Client: Which surface of the target, a peptidyl-prolyl cis-trans isomerase from Hyphomicrobiales, does this nanobody cover? These are the sequences, numbered sequentially along each chain rather than by an antibody scheme.

Target: MTEVKNGDVVRMHYTAKLADGSVIDSSEGRQPLEFKVGAGKVIAGLDRQIAGMAIGETNTVTIPADEAYGPRDDTKVQIIPRSAVPEDVEVGTRLQHTASDGRQTAVTVTRVENEQVTVDTNHPLAGQDLVVDVTVVEILRP

Starting binder: QVQLQESGGGLVQAGGSLRLSCAASGSDLFFYGMGWYRQAPGKQREFVAISGLLGPEYAGSVKGRFTISRDNAKNTVYLQMNSLEPEDTAVYYCNVRTGSKDYWGQGTQVTVSA

Structure prediction before any mutation:
Amino acid sequence: MTEVKNGDVVRMHYTAKLADGSVIDSSEGRQPLEFKVGAGKVIAGLDRQIAGMAIGETNTVTIPADEAYGPRDDTKVQIIPRSAVPEDVEVGTRLQHTASDGRQTAVTVTRVENEQVTVDTNHPLAGQDLVVDVTVVEILRP
Amino acid sequence: QVQLQESGGGLVQAGGSLRLSCAASGSDLFFYGMGWYRQAPGKQREFVAISGLLGPEYAGSVKGRFTISRDNAKNTVYLQMNSLEPEDTAVYYCNVRTGSKDYWGQGTQVTVSA
């Protein structure tokens, strides 16, 4: 039985989810992800958890936030005037905010009040563990 | 609605370098993947590279020569293309992925002369 070892080039399909089961990306219908195992070419939690898998084997790996997109930064949560956002904005809406220097930043609305909204400029995956279903498609080894 | 603005294409001699950029704007401002496909005349559109959720991915034909990078603050993806060959001549299309939909740019021409 051929198993994944450090140094192999592997090709695998994946479905990445949040802890609540929400799918955020998948390779289904696309080419498999290809990388050299143990070489730091993918997120570390994935790299260290696939050794020993056989071709066709499926496994679910959890990638802790500090091995993915890092912790949340609470200072990136801000309150801005309601007039700075579209009139019909809802919680969960993602907006492009243009700073005074012309820089554009993605924000997520987390609260809507009469005169103000709360926005979050963290990466949407900051502080999130990733749950990734992986299936080994191919092992390329000497 | 998402709008994509590509730049950086042009004419270059074999062995030269180009850097493509694609800036995304619009109501869907977080993208799980940002990358590039290309289409040579008379050929099907083919994958080049993507800055994906789990890491960068490259087509075999460009590995080692192209480097993809991403600036999340600007919602911009870059493709550094080194050691260009005439076979790299194509229209390069920006591709961005959300959880529900893919978006495509209008394309930028890259021409590599012998």

Consultant: It covers a mostly greasy face with charged residues around it. The target's Tyr14, Leu33, Ile43, Leu46 and Val132 form one hydrophobic patch, and Ile24 and Leu125 belong to another. Nearby are the acidic Asp25 and Glu34 and the basic Arg30 and Arg94. The binder reaches them mainly through CDR1 and CDR2, and its framework Lys63 forms a salt bridge with Glu34. The structures are computed, and so is every verdict on whether a change strengthens, weakens or preserves binding; nothing here is measured. I call the best design so far the template.

Client: Is the variant with L29F, L54V and G55K expected to increase the affinity of the binder for the target?

Consultant: No; a decrease is predicted, so the template stays. Its Leu54, in CDR2, packs against the target's Tyr14, Leu33, Leu46 and Val132, and its backbone bonds to that of Ile43. Leu29, in CDR1, rests on Gln96, while Gly55 just grazes Lys41. The variant's pose is too uncertain to read new contacts. One likely problem is G55K, which brings a positive charge towards Lys41.

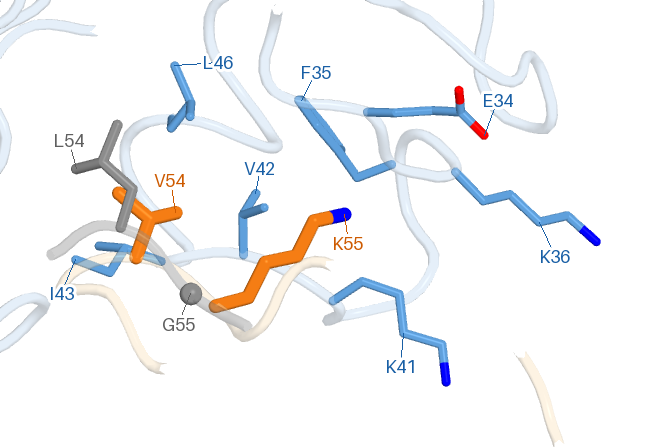
L54V and G55K, laid onto the earlier design's pose, near target residues Lys41, Ile43 and Leu46; the old side chains are gray, the new ones orange and the target's residues blue. Only one of the repeated predictions is pictured each time, with dashes for its possible hydrogen bonds; a bond that most other predictions lack is treated as absent in the text.

Client: Comment on whether Y32T, L54G and P56D together favour or disfavour binding to the target.

Consultant: They are predicted to disfavour it, and the template is kept. Tyr32, in CDR1, packs on the target's Ile24, Leu54 fills the greasy patch, and Pro56 sits lightly against Lys41. The model gives no reliable placement for the replacements. L54G probably hurts, since glycine has no side chain to offer that patch. An aspartate near Lys41 looks attractive on charge, but it does not rescue the combination.

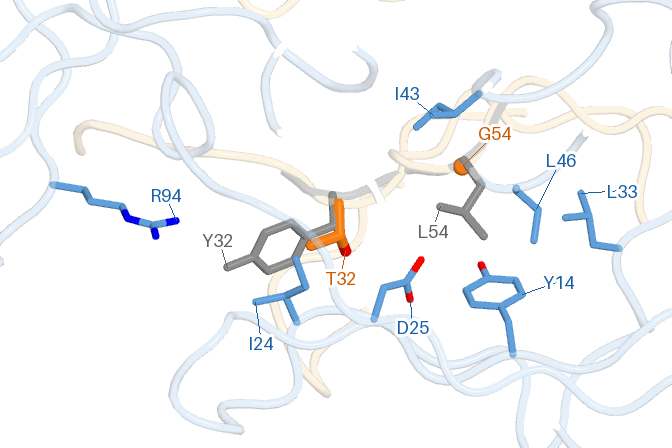
L54G and Y32T, laid onto the earlier design's pose, with target residues Tyr14, Ile24, Leu33 and Leu46.

Client: Does the variant with Y32F and L53G bind the target less well than the template?

Consultant: Yes, less well, by prediction, so neither substitution is kept. In the template, Leu53 in CDR2 packs on the target's Ile24, Asp25 and Tyr69, and its backbone hydrogen-bonds to Tyr69. The variant's own contacts cannot be read with confidence. L53G is the more drastic change, removing a whole hydrophobic side chain, whereas Y32F removes only a hydroxyl. That makes glycine the likelier culprit, though the two are not separated.

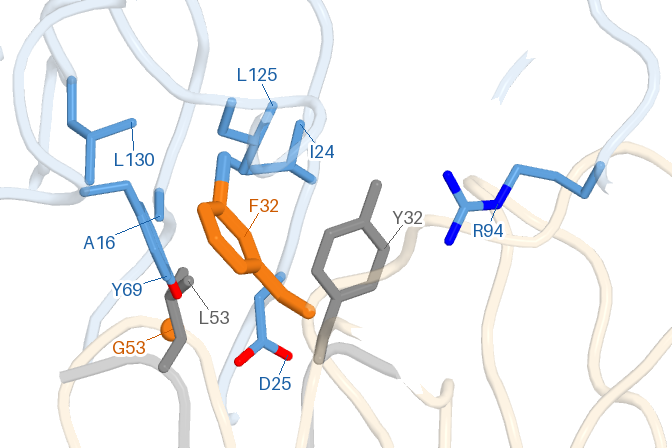
L53G and Y32F beside target residues Ile24, Asp25, Tyr69 and Leu125.

Client: Is it true, as my colleague thinks, that the variant with R97K and G99A binds the target more poorly than the template?

Consultant: No, binding is predicted to be comparable, and the template is unchanged. Arg97, in CDR3, lies close to the target's Arg30, an unfavourable pairing of like charges, and Lys97 repeats it. Gly99 grazes Ile24, a touch that Ala99 loses. Elsewhere Leu53 gains packing on Leu130, and the backbone of Gly60 gains a hydrogen bond to Gln31. Lysine's conserved positive charge may be why so little changes.

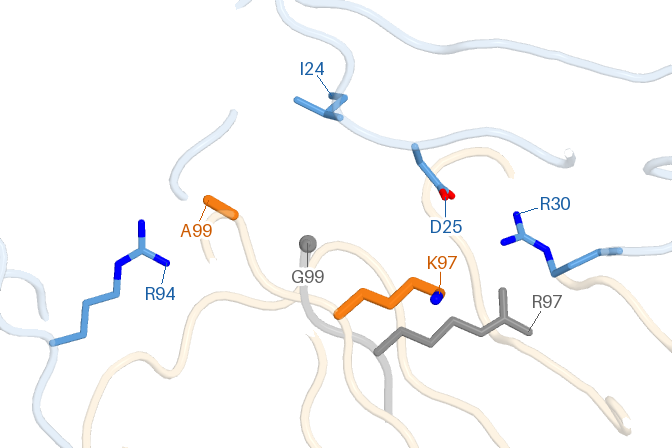
R97K and G99A near target residues Ile24, Asp25 and Arg30.

Client: Is the variant with S27D and R97Y expected to increase affinity?

Consultant: No; a decrease is expected, and the template stands. Ser27, in CDR1, lightly touches the target's Arg94, and Arg97 is still close to Arg30. On charge alone, an aspartate near Arg94 and a neutral tyrosine near Arg30 should both help. The prediction goes the other way, and without a dependable pose the contacts do not explain it.

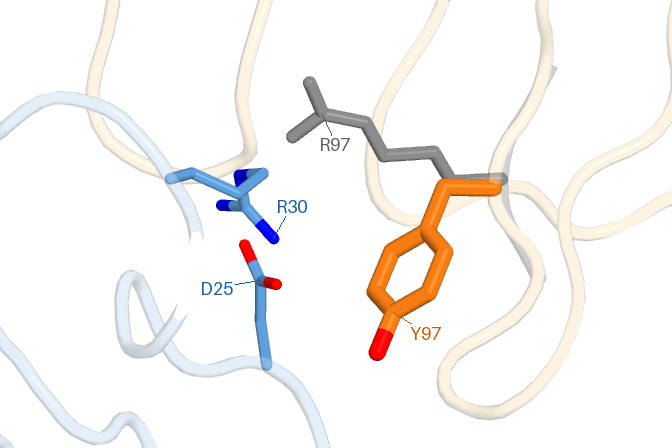
R97Y near target residues Asp25 and Arg30.

Client: Do L53V and S100N favour or disfavour binding?

Consultant: They are predicted to favour it, and both are carried into a new template. Val53 still packs on the target's Ile24 and keeps the backbone hydrogen bond to Tyr69, although it gives up Leu53's packing on Asp25 and Tyr69. Residue 100, in CDR3, has no steady target contact before or after. Valine is evidently greasy enough for this spot, but the listed contacts do not account for the gain.

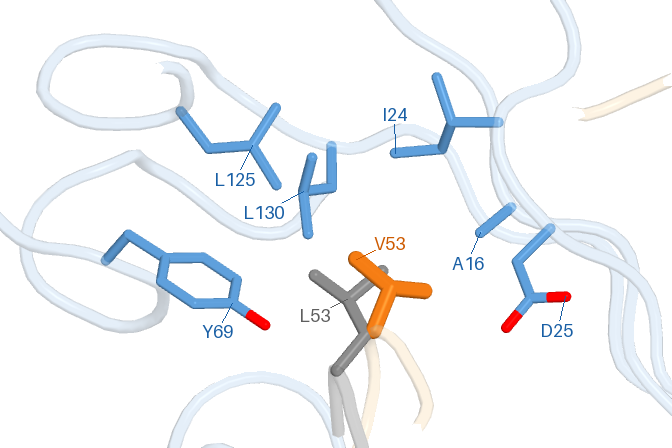
L53V beside target residues Ile24, Asp25, Tyr69 and Leu125.

Client: Does the variant with F30Y, Y32F and R97L bind less well than this template?

Consultant: Yes, far less well, according to the prediction, so all three are dropped. In the new template Phe30 packs on the target's Pro124, and Tyr32 on Ile24 and Leu125. Arg97 now forms a salt bridge with Asp25 while remaining near Arg30. The variant has no trustworthy pose. A plausible contributor is R97L, because leucine cannot offer Asp25 a positive charge.

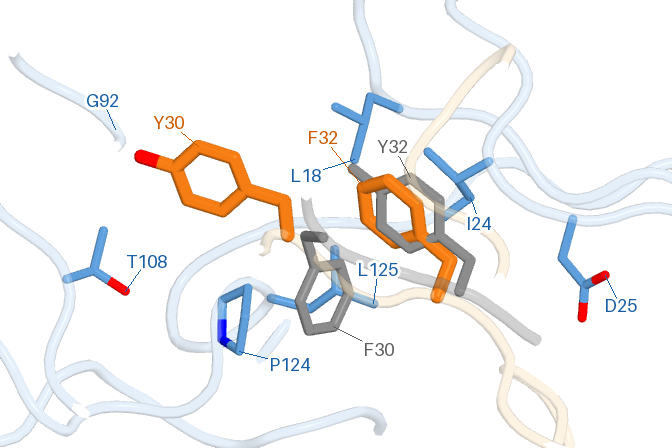
F30Y and Y32F near target residues Ile24, Pro124 and Leu125.

Client: My colleague expects the variant with G33T and G99R to bind more poorly than the template. I would value your opinion.

Consultant: I disagree: the two are predicted to bind about equally, and the template remains. Gly33, in CDR1, has no steady contact, whereas Thr33 packs on the target's Asp25. Gly99 brushes Val23 and Ile24, but Arg99 settles on nothing. The small gain at 33 may be offset by putting a long, charged side chain near a greasy stretch.

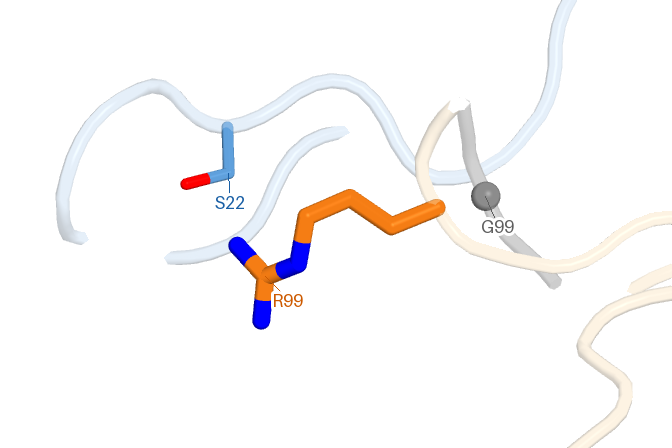
G99R near target residue Ser22, with the old binder laid onto the new pose.

Client: Is an increase in affinity expected from Y32L and I50D?

Consultant: No; a large decrease is predicted, and the template is retained. Tyr32 packs on the target's Ile24 and Leu125, and Ile50, in CDR2, packs on Arg30. No replacement contacts can be trusted. Leucine at 32 is still hydrophobic but lacks an aromatic ring, which may matter. Aspartate's opposite charge to Arg30 evidently does not save the pair.

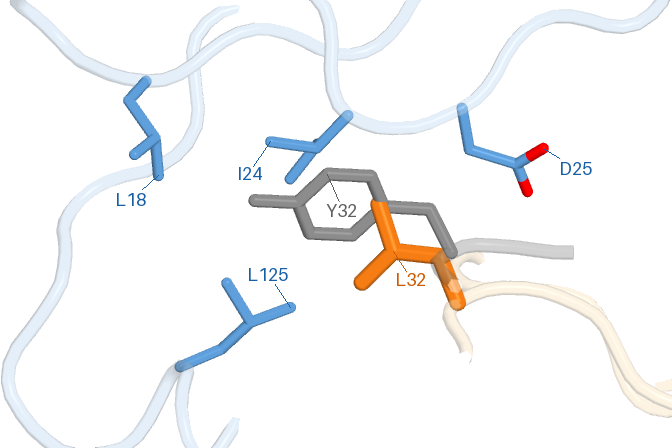
Y32L beside target residues Ile24, Asp25 and Leu125.

Client: What about F30L, L54V and R97G: do they favour or disfavour binding?

Consultant: They strongly disfavour it in the predictions, so the template holds. Phe30 packs on the target's Pro124, Arg97 pairs with Asp25, and Leu54 packs on Tyr14, Leu33, Ile43, Leu46 and Val132. The new arrangement is unresolved. All three substitutions shrink a side chain that touches the target, so lost contact is a reasonable inference, but the loss cannot be assigned to one of them.

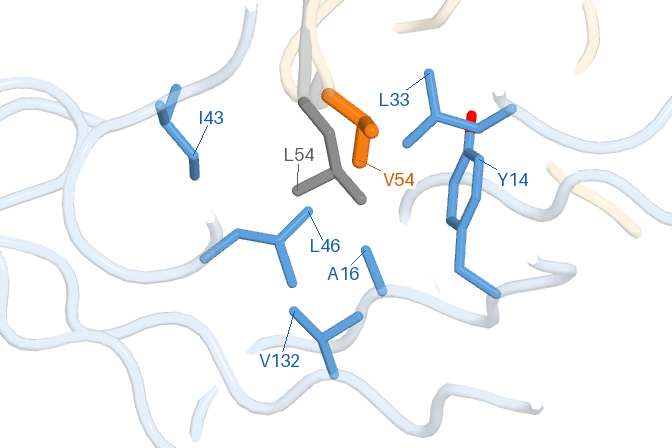
L54V, laid onto the earlier design's pose, among target residues Tyr14, Leu33, Ile43, Leu46 and Val132.

Client: Does the variant with Y32F, Y58H and R97K bind less well than the template?

Consultant: No, just as well, by prediction, though with no gain to carry forward. Phe32 keeps the packing on the target's Ile24 and Leu125, and His58, in CDR2, still only grazes Gln31, as Tyr58 does. Lys97 loses the salt bridge with Asp25 and stays near Arg30. This suggests that the ring at 32 matters more than its hydroxyl.

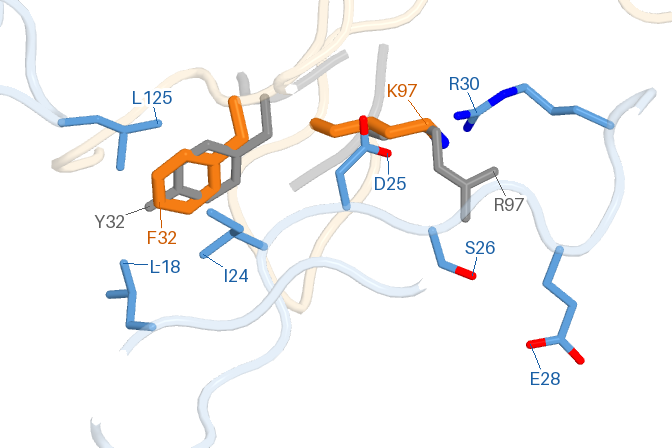
Y32F and R97K near target residues Ile24, Asp25, Arg30 and Leu125.

Client: Is my colleague right that the variant with L29T and G33T binds more poorly than the template?

Consultant: No, it is predicted to bind more strongly, and both threonines enter the template. Leu29 makes a backbone hydrogen bond to the target's Arg94, whereas Thr29 merely grazes that residue. Thr33 gains a hydrogen bond to Asp25, where Gly33 had no steady contact. A polar side chain facing an acidic residue is a sensible explanation, although L29T is not tested alone.

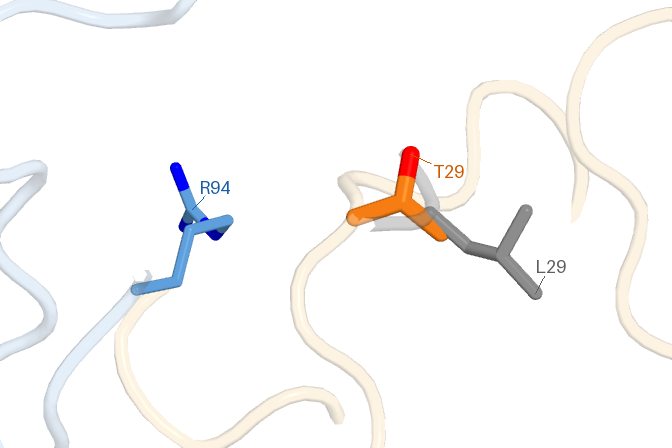
L29T beside target residue Arg94.

Client: Would T33K and V53R be expected to increase affinity?

Consultant: No; a large decrease is expected, and the template keeps Thr33 and Val53. Thr33 hydrogen-bonds to the target's Asp25. Val53 packs on Ile24, Asp25 and Leu125, with backbone hydrogen bonds to Asp25 and Tyr69. The variant's pose is unreliable. Positive charges might seem welcome near Asp25, but a long, charged arginine probably suits the greasy Ile24 and Leu125 poorly.

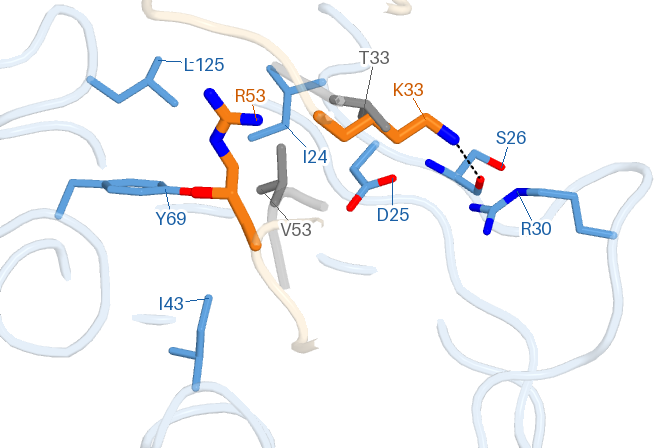
V53R and T33K near target residues Ile24, Asp25, Tyr69 and Leu125.

Client: Comment on D28N, G55A and G99L.

Consultant: Together they are predicted to favour binding, and all three are carried forward. Asp28, in CDR1, only skims the target's Gly92, Thr93 and Arg94; Asn28 packs on Arg94 and forms a backbone-to-backbone hydrogen bond with it. Ala55 packs on Val42, where Gly55 just touched Lys41. Leu99 lightly meets Ser22, Val23 and Ile24. Thr33 also packs on Asp25, and the backbone of Ala73 hydrogen-bonds to Gln96. Added hydrophobic surface at 55 and 99 may help, but the credit is shared.

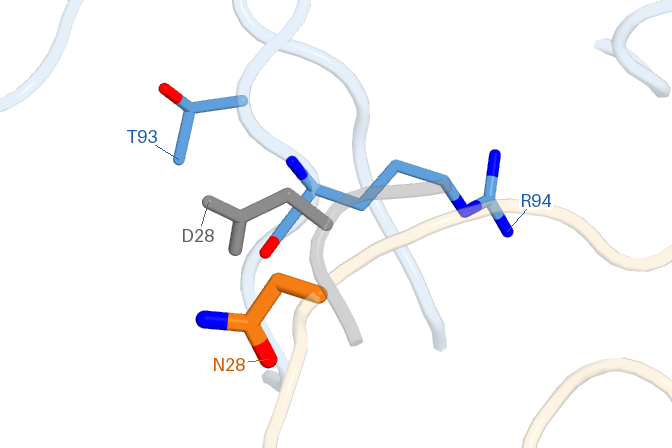
D28N beside target residues Thr93 and Arg94.

Client: Does the variant with F30M and G52T bind less well than the updated template?

Consultant: Yes, far less well, the model predicts, so the template is kept. Phe30 packs on the target's Arg94, His123 and Pro124; Met30 retains only Pro124. Thr52, in CDR2, still touches Asp25 and Tyr69 lightly and adds Tyr14. Thr33 exchanges packing on Asp25 for a hydrogen bond, while Phe47 loses Arg30 and Val53 loses Ile24. Losing the aromatic ring at 30 is a likely part of the cause.

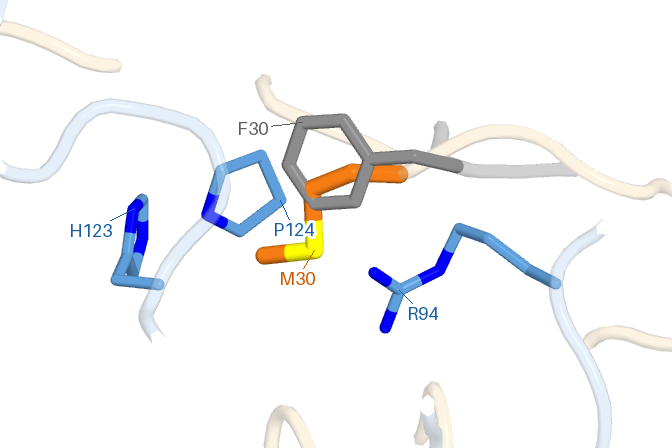
F30M beside target residues Arg94, His123 and Pro124.

Client: Is it true, as my colleague thinks, that T29I and I50F give poorer binding than the template?

Consultant: Yes, your colleague's view matches the prediction, and the drop is large; the template stays. Ile29 grazes the target's Arg94 just as Thr29 does, and Phe50 still packs on Arg30 as Ile50 does. However, the whole pose shifts, and Gly60 loses its backbone hydrogen bond to Gln31. Phenylalanine's extra bulk may force that shift, though T29I could contribute.

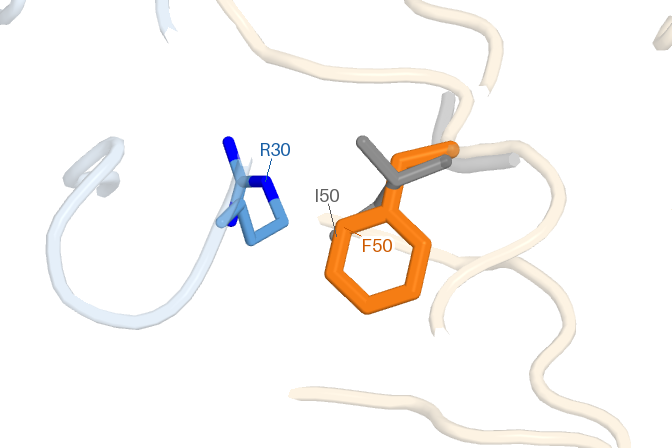
I50F beside target residue Arg30.

Client: Is the variant with A59Q and R97E expected to bind with higher affinity?

Consultant: No; a large decrease is expected, and neither substitution is adopted. Ala59, in CDR2, lightly touches the target's Gln31, and Arg97 has no steady contact in this template. The variant's pose is not dependable. Glutamate reverses the charge at 97, so repulsion from the nearby Asp25 is one possible reason, even with Arg30 in the area.

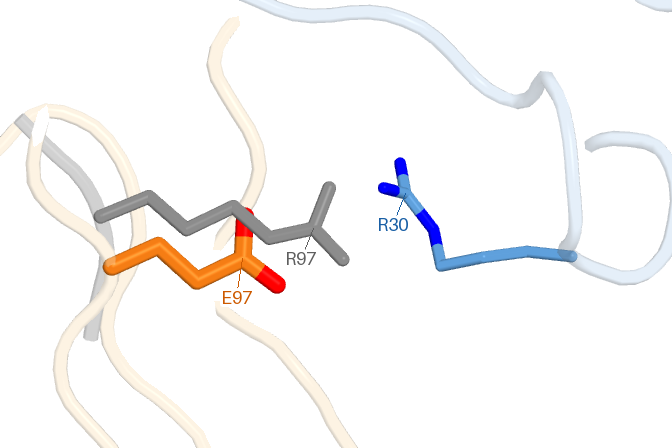
R97E near target residue Arg30.

Client: And do Y32I and L99N favour or disfavour binding?

Consultant: They are predicted to disfavour it strongly, leaving the template as it is. Ile32 still packs on the target's Ile24 but loses Leu125, and Asn99 gives up Leu99's light touches on Ser22, Val23 and Ile24. Arg97 regains its salt bridge with Asp25, yet that does not compensate. Losing the aromatic ring and hydrophobic surface together is a fair inference for the drop.

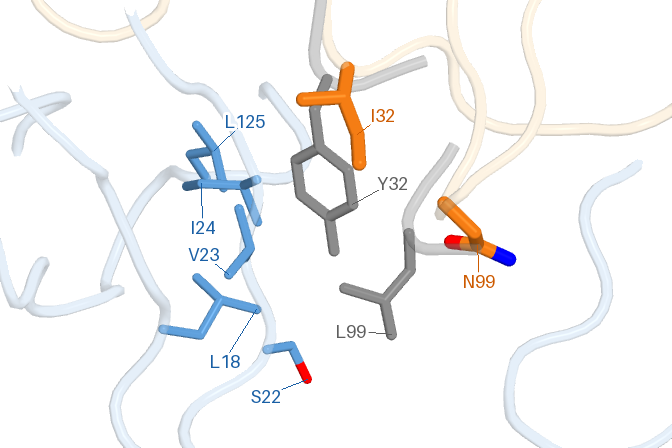
Y32I and L99N near target residues Val23, Ile24 and Leu125.

Client: Which design is best overall, then?

Consultant: The current template, carrying D28N, L29T, G33T, L53V, G55A, G99L and S100N. It is predicted to bind far better than the starting design.

Final binder: QVQLQESGGGLVQAGGSLRLSCAASGSNTFFYTMGWYRQAPGKQREFVAISGVLAPEYAGSVKGRFTISRDNAKNTVYLQMNSLEPEDTAVYYCNVRTLNKDYWGQGTQVTVSA

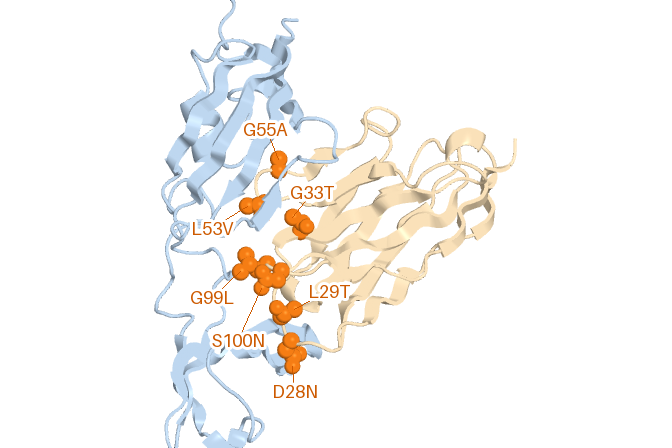
The whole final complex, with the target in pale blue, the binder in pale orange and the side chains that differ from the start as orange spheres.

Client: What does this target want from a binder?

Consultant: The predictions favor a hydrophobic core with well-placed polar and charged partners. Keep leucine at 54 for the patch around Leu33 and Leu46: valine and glycine appear only in weaker combinations. Keep phenylalanine at 30 for Arg94, His123 and Pro124, since tyrosine, leucine and methionine all accompany losses. Position 32 wants an aromatic ring against Ile24 and Leu125; phenylalanine can stand in for tyrosine, while threonine, leucine and isoleucine fare badly in company. At 53, valine looks best, with glycine and arginine to be avoided.

Around that core, threonine at 33 suits Asp25, asparagine at 28 suits Arg94, and small, greasy alanine at 55 suits Val42, where lysine would face Lys41. Leucine at 99 appears helpful. Position 97 seems to want a positive charge: lysine is tolerated, but tyrosine, leucine, glycine and glutamate all occur in weaker variants. Isoleucine at 50 is best left alone, as aspartate and phenylalanine both coincide with large losses. Glu57 and Lys63, never varied, form salt bridges with Arg30 and Glu34 and are worth keeping. Most of these substitutions were tested in groups, so these are leanings rather than proofs.